The target is a putative bacterial toxin of the PIN family, from a toxin-antitoxin system. Its site consists of several helical stretches and neighbouring loops, and the binder is a 75-residue miniprotein.

Target sequence: MGKKIAPQSVVIDTNVLVSCFLFGGRLERLRELWQAKTIIPLVSRETFDELRRVLSYPKFSLSSKEIRTIIDAEILPYFEVVEIKSEIRDVCRDPHDDKFLAVAANGMASWLITGDKDLLVLQVYRQTKIITPGEFLKQIEKTQGV

Starting binder: MTEEDKKAKEEFEASQGVLYQEFLKENPDYKELRKKLSPEEGFELFYKYLEKEGYYPKNLKAFKEGFKEYHKIEN

Here is the predicted structure of the unmutated complex.
């Protein structure tokens, strides 16, 4: 067995999470990682509430039952809730993005997985590396010896 | 930009924006090319990229309509 990696805490931004449920194929790999507990996705109350709201956008055509299944089967069993004790302000040009940095800092995440250019331009925030989902998947495959 | 346009852009970014940015990075000429493309032609290029990379929309109709609306807003 070639797996020698301790689980890594990560923050996955809302748009990446939503994409994981709207697309099959390669993005299913990210879900497999948290299902296998190879990564531990972190949320705050605010980011969890945002995920629920965005999943309910009518154009995504997810029924209430489908959304409930996502929450009960994919999120709640695997995600850890982080209490935000230290606010993060004035880091991102879009203040809506500061909430993901707050989760990462308070939860001591190794990675923040996002496609948002305003976050990606930071490259690193404290101990958290900021990376796209595609690049993250490449990094995990390399360290897993696959 | 209308309120409808802002909502459509937000919905596009939340659903397929991550993959669209990947597509733009891997196809740098597309931003200029899309100005000459119909919404359908733009969609076909993006969809071919997604198929090549192994990304499959679970609701193709919703995915296609969201992209075409976004294309019209951006062009």
């Amino acid at each position: 067995m070639g797996k020698k990696i301790a689980p890594q805490s990560v923050v996955i931004d809302t748009n990446v999470l939503v994409s994981c449920f709207l697309f099959g194929g390669r993005l299913e790999r990210l879900r497999e990682l948290w299902q296998a507990k190879t990564i531990i996705p972190l949320v705050s109350r605010e980011t969890f509430d945002e995920l629920r709201r965005v999943l309910s956008y009518p154009k995504f055509s997810l029924s209430s039952k489908e959304i409930r299944t996502i929450i009960d089967a994919e999120i709640l069993p695997y995600f850890e809730v982080v209490e935000i004790k230290s606010e993060i302000r004035d880091v991102c040009r879009d203040p809506h993005d500061d909430k993901f940095l707050a989760v990462a800092a308070n939860g001591m995440a190794s990675w923040l997985i996002t496609g948002d250019k305003d976050l990606l331009v930071l490259q690193v925030y404290r101990q958290t590396k900021i990376i796209t989902p595609g690049e993250f998947l490449k990094q995990i495959e390399k360290t897993q010896g696959v | 930009m209308t309120e409808e346009d802002k909502k459509a852009k937000e919905e596009f970014e939340a659903s397929q924006g991550v993959l669209y940015q990947e597509f733009l990075k891997e196809n740098p000429d597309y931003k200029e090319l899309r100005k000459k493309l119909s919404p359908e032609e733009g969609f076909e290029l993006f969809y071919k990229y997604l198929e090549k990379e192994g990304y499959y929309p679970k609701n193709l109709k919703a995915f296609k309509e969201g992209f075409k609306e976004y294309h019209k807003i951006e062009n």

No experimental measurements are used here: structures and binding effects alike are computational predictions. Each variant is compared with the parent, the best design so far, and its replacements are carried forward only if it improves on that parent.

## Ala14Asn + Pro57Ile

In the binder's first helix, Ala14 grazes target residues including Val54, Tyr57 and Phe60. The binder's loop residue Pro57 rests on target Phe23. Is this variant predicted to be a weaker or stronger partner?

Prediction: Much weaker, it appears. No reliable pose emerges. Asparagine may crowd a tight spot, or losing proline may loosen the loop.

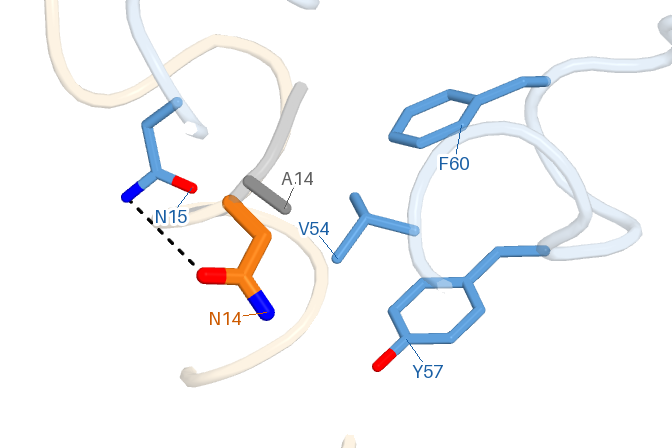
Ala14Asn near target Asn15, Val54, Tyr57 and Phe60, with the old side chain gray, the new one orange and target residues blue. Dashes in these pictures mark polar contacts in a single prediction; the discussion ignores those that don't recur across predictions.

## Tyr56Leu + Glu69Met

Binder Tyr56 lies against target Gly24 and Gly25, with a backbone hydrogen bond to Gly24. Glu69, in the binder's fourth helix, forms a salt bridge with target Lys59. Should this variant bind less or more avidly in the model?

Prediction: Far less avidly. Leucine keeps the glycine contacts, but methionine only brushes Lys59, and binder Glu11 also loses its bridge to that lysine. Lost charge pairing is a plausible cause.

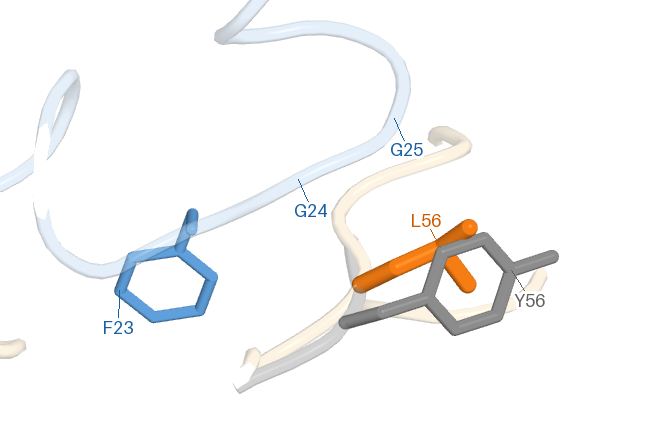
Tyr56Leu beside target Phe23, Gly24 and Gly25.

## Gln16Asn + Leu19His

Both first-helix residues touch target Phe23, and binder Leu19 also meets target Leu27. Does the model say these replacements favour or disfavour binding?

Prediction: They strongly disfavour it. The binder's placement becomes uncertain. Polar histidine probably suits this hydrophobic patch poorly, though the shorter asparagine may contribute.

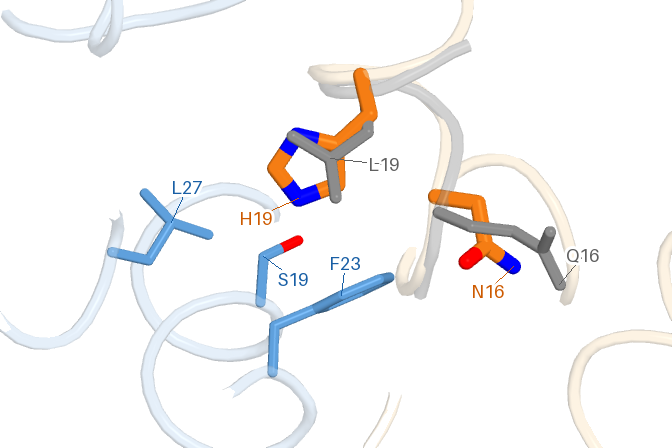
Gln16Asn + Leu19His near target Ser19, Phe23 and Leu27.

## Glu11Phe + Lys58Tyr

Binder Glu11 leans on target Tyr57 and Lys59, pairing with the lysine's charge. The binder's loop residue Lys58 touches target Leu22 and Phe23, bonds to the Leu22 backbone and sits near positively charged target Arg31. Is a weaker or stronger partner expected?

Prediction: Much weaker. The new tyrosine spreads across target Phe21 to Gly24 and hydrogen-bonds to target Glu28. However, phenylalanine gives up the salt bridge and the Tyr57 contact, while binder Ser15 loses its bond to target Ser19 and binder Gln16 leaves Phe23. Losses along the helix may outweigh gains in the loop.

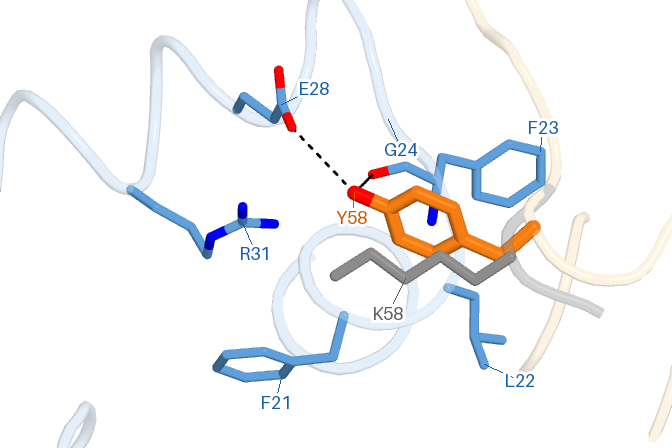
Lys58Tyr among target Phe21, Leu22, Phe23, Gly24, Glu28 and Arg31.

## Gly54His + Lys58Ile

The binder's loop residue Gly54 makes a backbone hydrogen bond with target Arg26, while Lys58 lies on target Leu22 and Phe23, near Arg31. Is binding predicted to be less or more avid?

Prediction: More avid, and this variant becomes the parent. Both backbone bonds survive. Isoleucine keeps the hydrophobic packing and removes a positive charge near Arg31, a likely benefit, although its effect cannot be separated from histidine's.

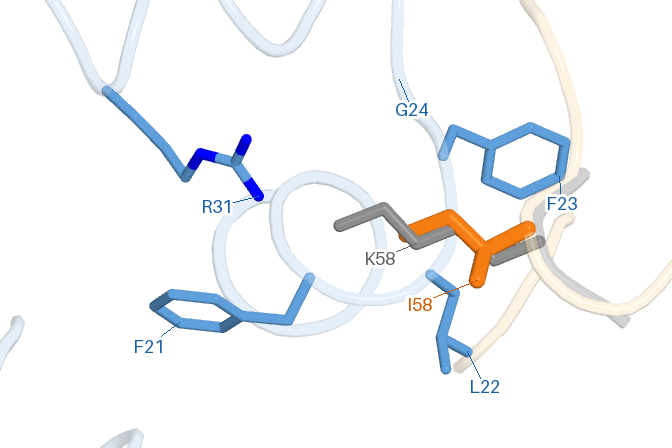
Lys58Ile beside target Leu22, Phe23 and Arg31.

## Glu11Gln + His54Ala

Binder Glu11 contacts target Tyr57 and pairs with target Lys59; His54 bonds to target Arg26 through its backbone. Is this pair computed to favour or disfavour binding?

Prediction: It strongly disfavours binding, leaving no dependable pose. Glutamine preserves glutamate's shape without its charge, which may matter beside a lysine. Alanine could also affect the loop.

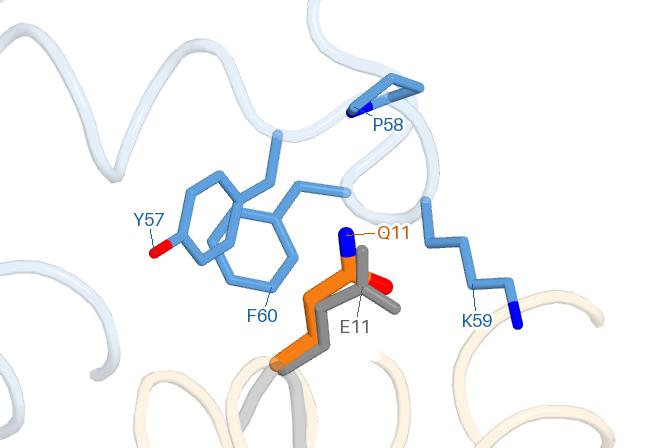
Glu11Gln near target Tyr57, Pro58, Lys59 and Phe60.

## Ala8Pro + Glu69Leu

Binder Ala8, in the first helix, just reaches target Lys59, the salt-bridge partner of binder Glu69. Does the model give a weaker or stronger partner?

Prediction: Much weaker, it appears. Neither new residue keeps steady contact. Binder Glu11 also loses its salt bridge, and Glu10 and Gln16 lose their packing on target Tyr57 and Phe23. Proline may distort the helix, while leucine cannot balance the lysine's charge.

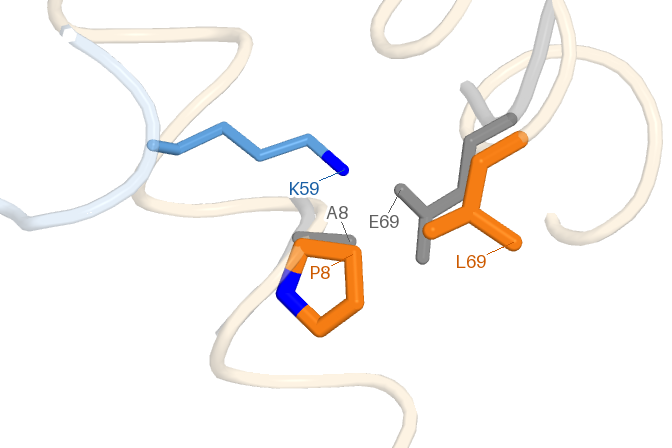
Ala8Pro + Glu69Leu around target Lys59.

## Glu13Val + Glu22Leu

In the binder's first helix, Glu13 has a backbone hydrogen bond to target Asn15, and Glu22 skims target Gly134. Should we expect less or more avid binding?

Prediction: Far less avid. The model cannot place the binder with confidence. Two negative charges disappear, but these sparse contacts do not explain so large a change.

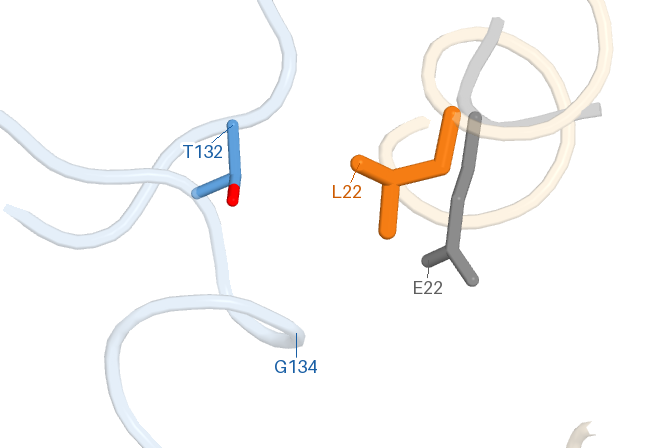
Glu22Leu laid onto the parent's pose, near target Thr132 and Gly134.

## Glu10Ile + Glu69Arg

Binder Glu10, in the first helix, both rests on and hydrogen-bonds to target Tyr57. Binder Glu69 pairs with target Lys59. Are the replacements predicted to favour or disfavour binding?

Prediction: They strongly disfavour it. Isoleucine keeps the packing but loses the hydrogen bond, and arginine puts a positive charge near Lys59. Turning attraction into repulsion probably adds to the cost.

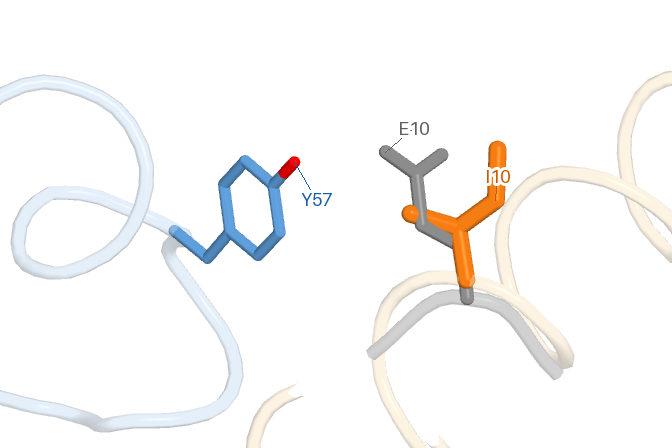
Glu10Ile against target Tyr57.

## Ala14Pro + Tyr56Leu

Binder Ala14 lightly touches the target around Val54 and Phe60, and Tyr56 covers target Gly24 and Gly25. Is the modelled partner weaker or stronger?

Prediction: Much weaker, with no settled pose. Proline lacks the backbone hydrogen that a helix needs, making it a suspect, but leucine has now appeared in two unsuccessful variants.

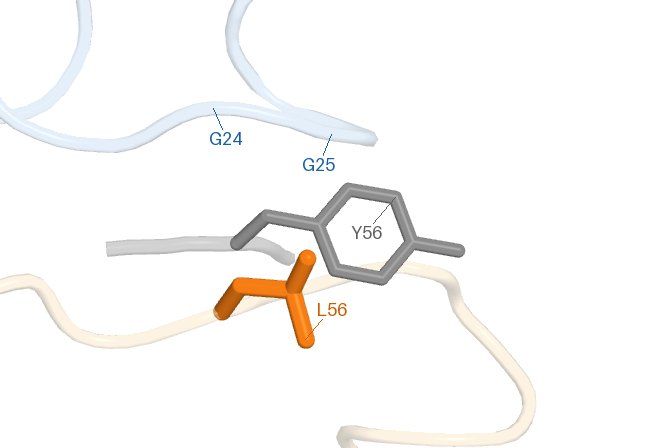
Tyr56Leu beside target Gly24 and Gly25.

## Glu10Val + His54Trp

Binder Glu10 hydrogen-bonds to target Tyr57, and the His54 backbone bonds to target Arg26. Is this variant expected to bind less or more avidly?

Prediction: Far less avidly. Its position on the target is unresolved. Valine's side chain cannot hydrogen-bond to the tyrosine, and tryptophan may be too bulky for the loop.

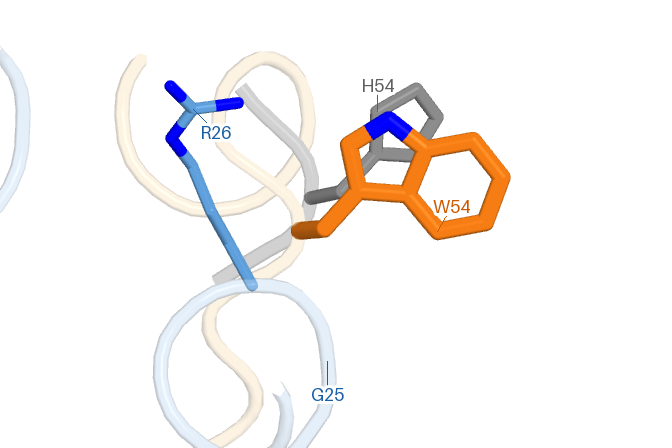
His54Trp laid onto the parent's pose, near target Gly25 and Arg26.

## Leu19Pro + Tyr56Lys

Binder Leu19 nestles against target Phe23 and Leu27, while Tyr56 lies over the target's Gly24 and Gly25. Do these changes favour or disfavour predicted binding?

Prediction: They strongly disfavour it, and no trustworthy complex results. Proline could disrupt the first helix, while lysine swaps a flat ring for a flexible, charged chain.

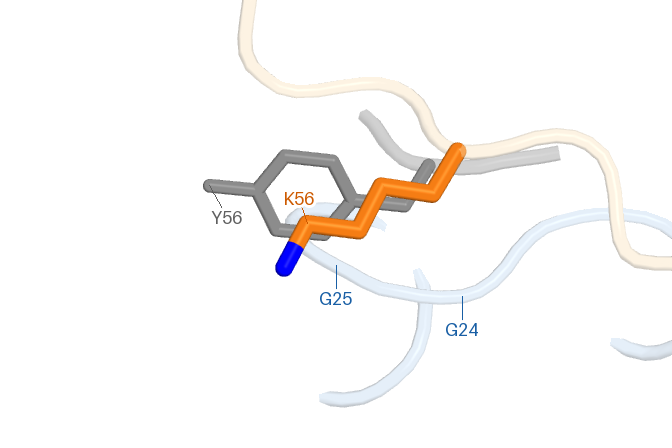
Tyr56Lys beside target Gly24 and Gly25.

## Ser15Lys + Ile58Tyr

Binder Ser15, in the first helix, touches target Phe60 and has a backbone hydrogen bond to target Ser19. Binder Ile58 sits on target Leu22 and Phe23. Is a weaker or stronger partner predicted?

Prediction: Much weaker, it appears. The pose is uncertain. Lysine may not fit where serine does, and tyrosine at position 58 again accompanies a poor result.

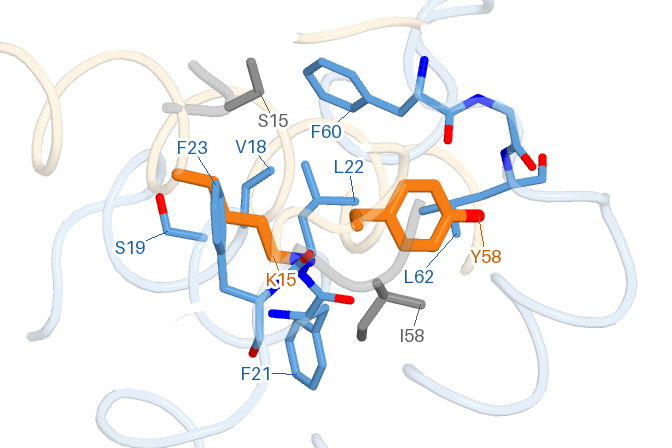
Ser15Lys + Ile58Tyr laid onto the parent's pose, near target Ser19, Leu22, Phe23 and Phe60.

## Gln16Trp + Leu19Tyr

Binder Gln16 and Leu19 both lean on target Phe23, with Leu19 also reaching target Leu27. Is modelled binding less or more avid?

Prediction: Far less avid, without a convincing pose. Aromatic rings can suit a hydrophobic surface, but these two probably need more room than it offers.

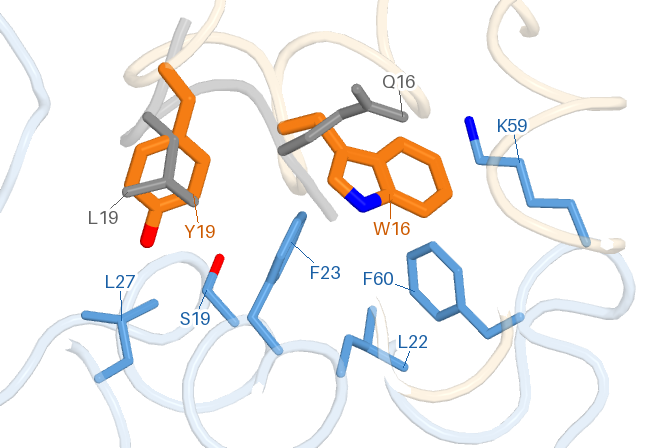
Gln16Trp + Leu19Tyr near target Ser19, Leu22, Phe23 and Leu27.

## Glu11Asp + Pro57Leu

Binder Glu11 meets target Tyr57 and Lys59, and binder Pro57 meets target Phe23. Is this pair expected to favour or disfavour binding?

Prediction: It strongly disfavours binding. No clear arrangement emerges. Aspartate keeps the charge but shortens the reach, and leucine lacks proline's rigidity; either could matter.

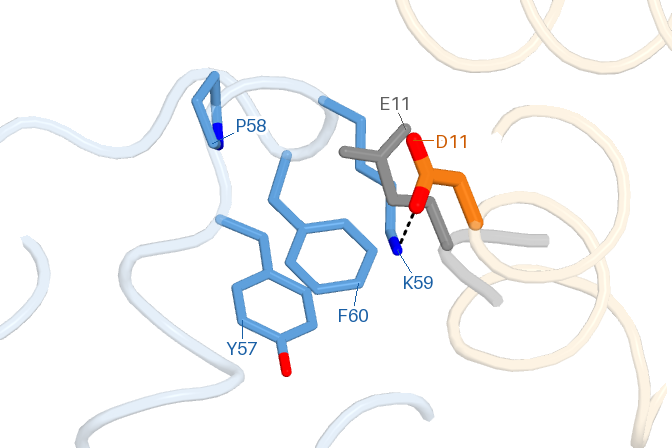
Glu11Asp near target Tyr57, Pro58, Lys59 and Phe60.

## Leu19Tyr + Tyr55Trp

Binder Leu19 contacts target Phe23 and Leu27, and the binder's loop residue Tyr55 lies against target Arg26 and Leu27. Is the computed partner weaker or stronger?

Prediction: Much weaker. The binder cannot be reliably positioned. Enlarging two side chains that share Leu27 may overcrowd the interface.

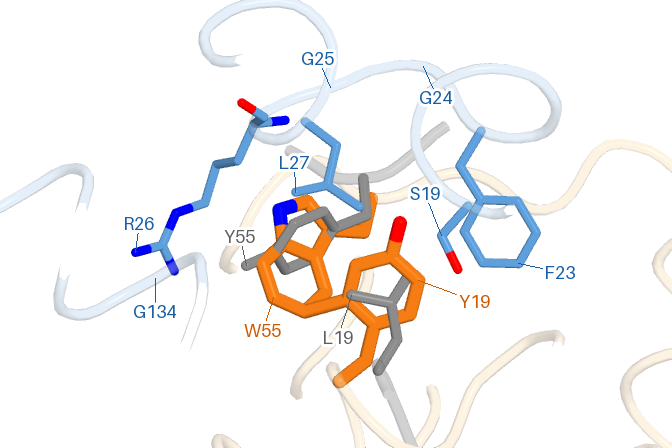
Leu19Tyr + Tyr55Trp near target Phe23, Arg26 and Leu27.

## Glu13Val + Gln16Ser

Binder Glu13 has a backbone bond to target Asn15, and Gln16 rests on target Phe23. Should this variant bind less or more avidly in the model?

Prediction: More avidly, and it becomes the parent. Valine only grazes Asn15, serine only grazes target Ser19 and Phe23, and binder Val18 loses its packing on Asn15. These thinner contacts do not explain the gain, though serine might relieve crowding. Since valine is tolerated here, Glu22Leu looks the likelier problem in their earlier pairing.

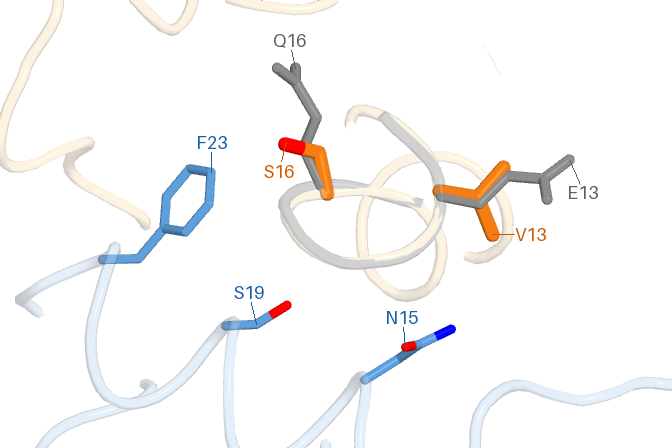
Glu13Val + Gln16Ser near target Asn15, Ser19 and Phe23.

## Ser16Tyr + Ala62Ser

Binder Ser16 makes light contact with target Ser19 and Phe23, as does Ala62, in the fourth helix, with target Lys59. Do the replacements favour or disfavour modelled binding?

Prediction: They strongly disfavour it. Tyrosine packs against target Leu22 and Phe23, and the new serine bonds to the Lys59 backbone. Binder Val18 regains target Asn15 but loses Gly115, while Glu10 loses its packing on target Tyr57. The larger ring may shift the helix, so added contacts come at a price.

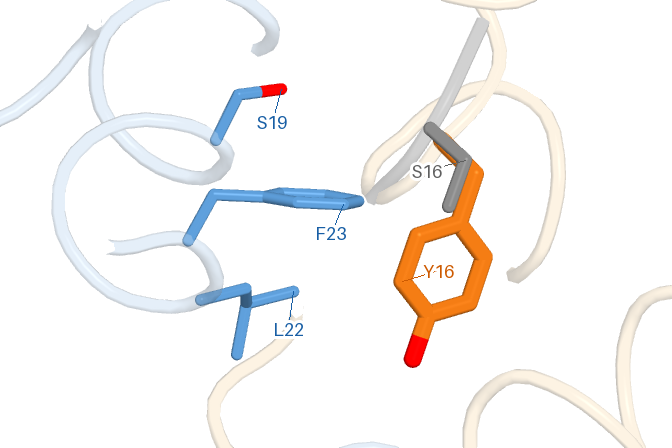
Ser16Tyr beside target Ser19, Leu22 and Phe23.

## Glu22Met + Glu53Val

Binder Glu22 skims target Arg26 and Gly134, and Glu53, in the third helix, forms a salt bridge with Arg26. Is a weaker or stronger partner expected?

Prediction: Much weaker, it appears, with no secure pose. Removing both negative charges near the arginine is a plausible cause.

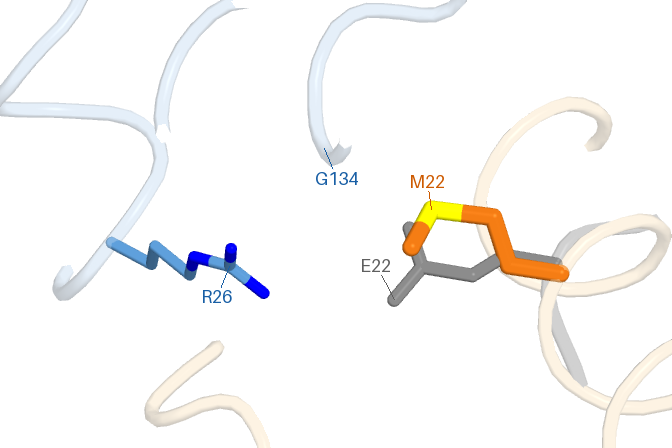
Glu22Met laid onto the parent's pose, near target Arg26 and Gly134.

## What the target wants

The best design carries Glu13Val + Gln16Ser + Gly54His + Lys58Ile. It is predicted to be a far better partner than the starting binder, with a confidently modelled interface.

Final binder: MTEEDKKAKEEFVASSGVLYQEFLKENPDYKELRKKLSPEEGFELFYKYLEKEHYYPINLKAFKEGFKEYHKIEN

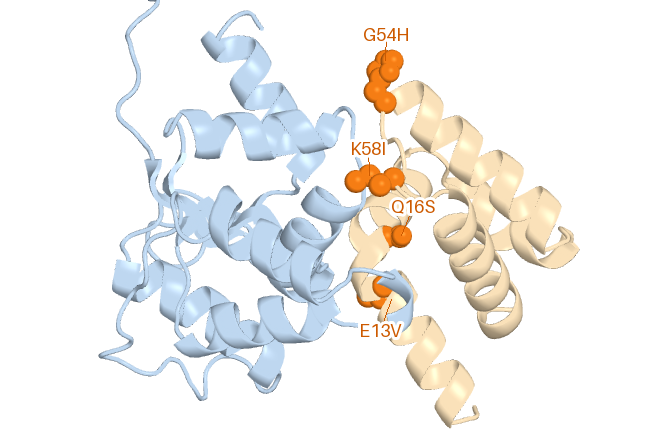
The whole final complex, with the target pale blue, the binder pale orange and side chains that differ from the start as orange spheres.

Every variant changes two residues, so preferences at individual positions remain inferences. The predictions favour a close hydrophobic fit around target Phe23, supplied by binder Leu19, Pro57, Ile58 and Phe63. The binder's loop makes backbone bonds from positions 54, 56 and 58 to target Arg26, Gly24 and Leu22. Its Tyr55 lies against target Arg26 and Leu27, and its Tyr56 covers the target's two glycines.

Around this core, the predictions favour glutamates: binder Glu53 pairs with target Arg26, Glu69 pairs with Lys59, and Glu10 hydrogen-bonds to Tyr57. Binder Glu11 and Glu22 also look worth keeping, although in the final model Glu11 packs on target Tyr57 and Lys59 without a salt bridge. Further along the first helix, binder Val18 fits against target Val16, Gly115 and Pro133, and Gln21 hydrogen-bonds to target Lys117.

Small side chains appear to suit binder positions 14 to 16. The predictions argue against proline in the first helix, bulky rings at binder positions 16, 19 and 58, and positive charges facing target Lys59 or Arg31.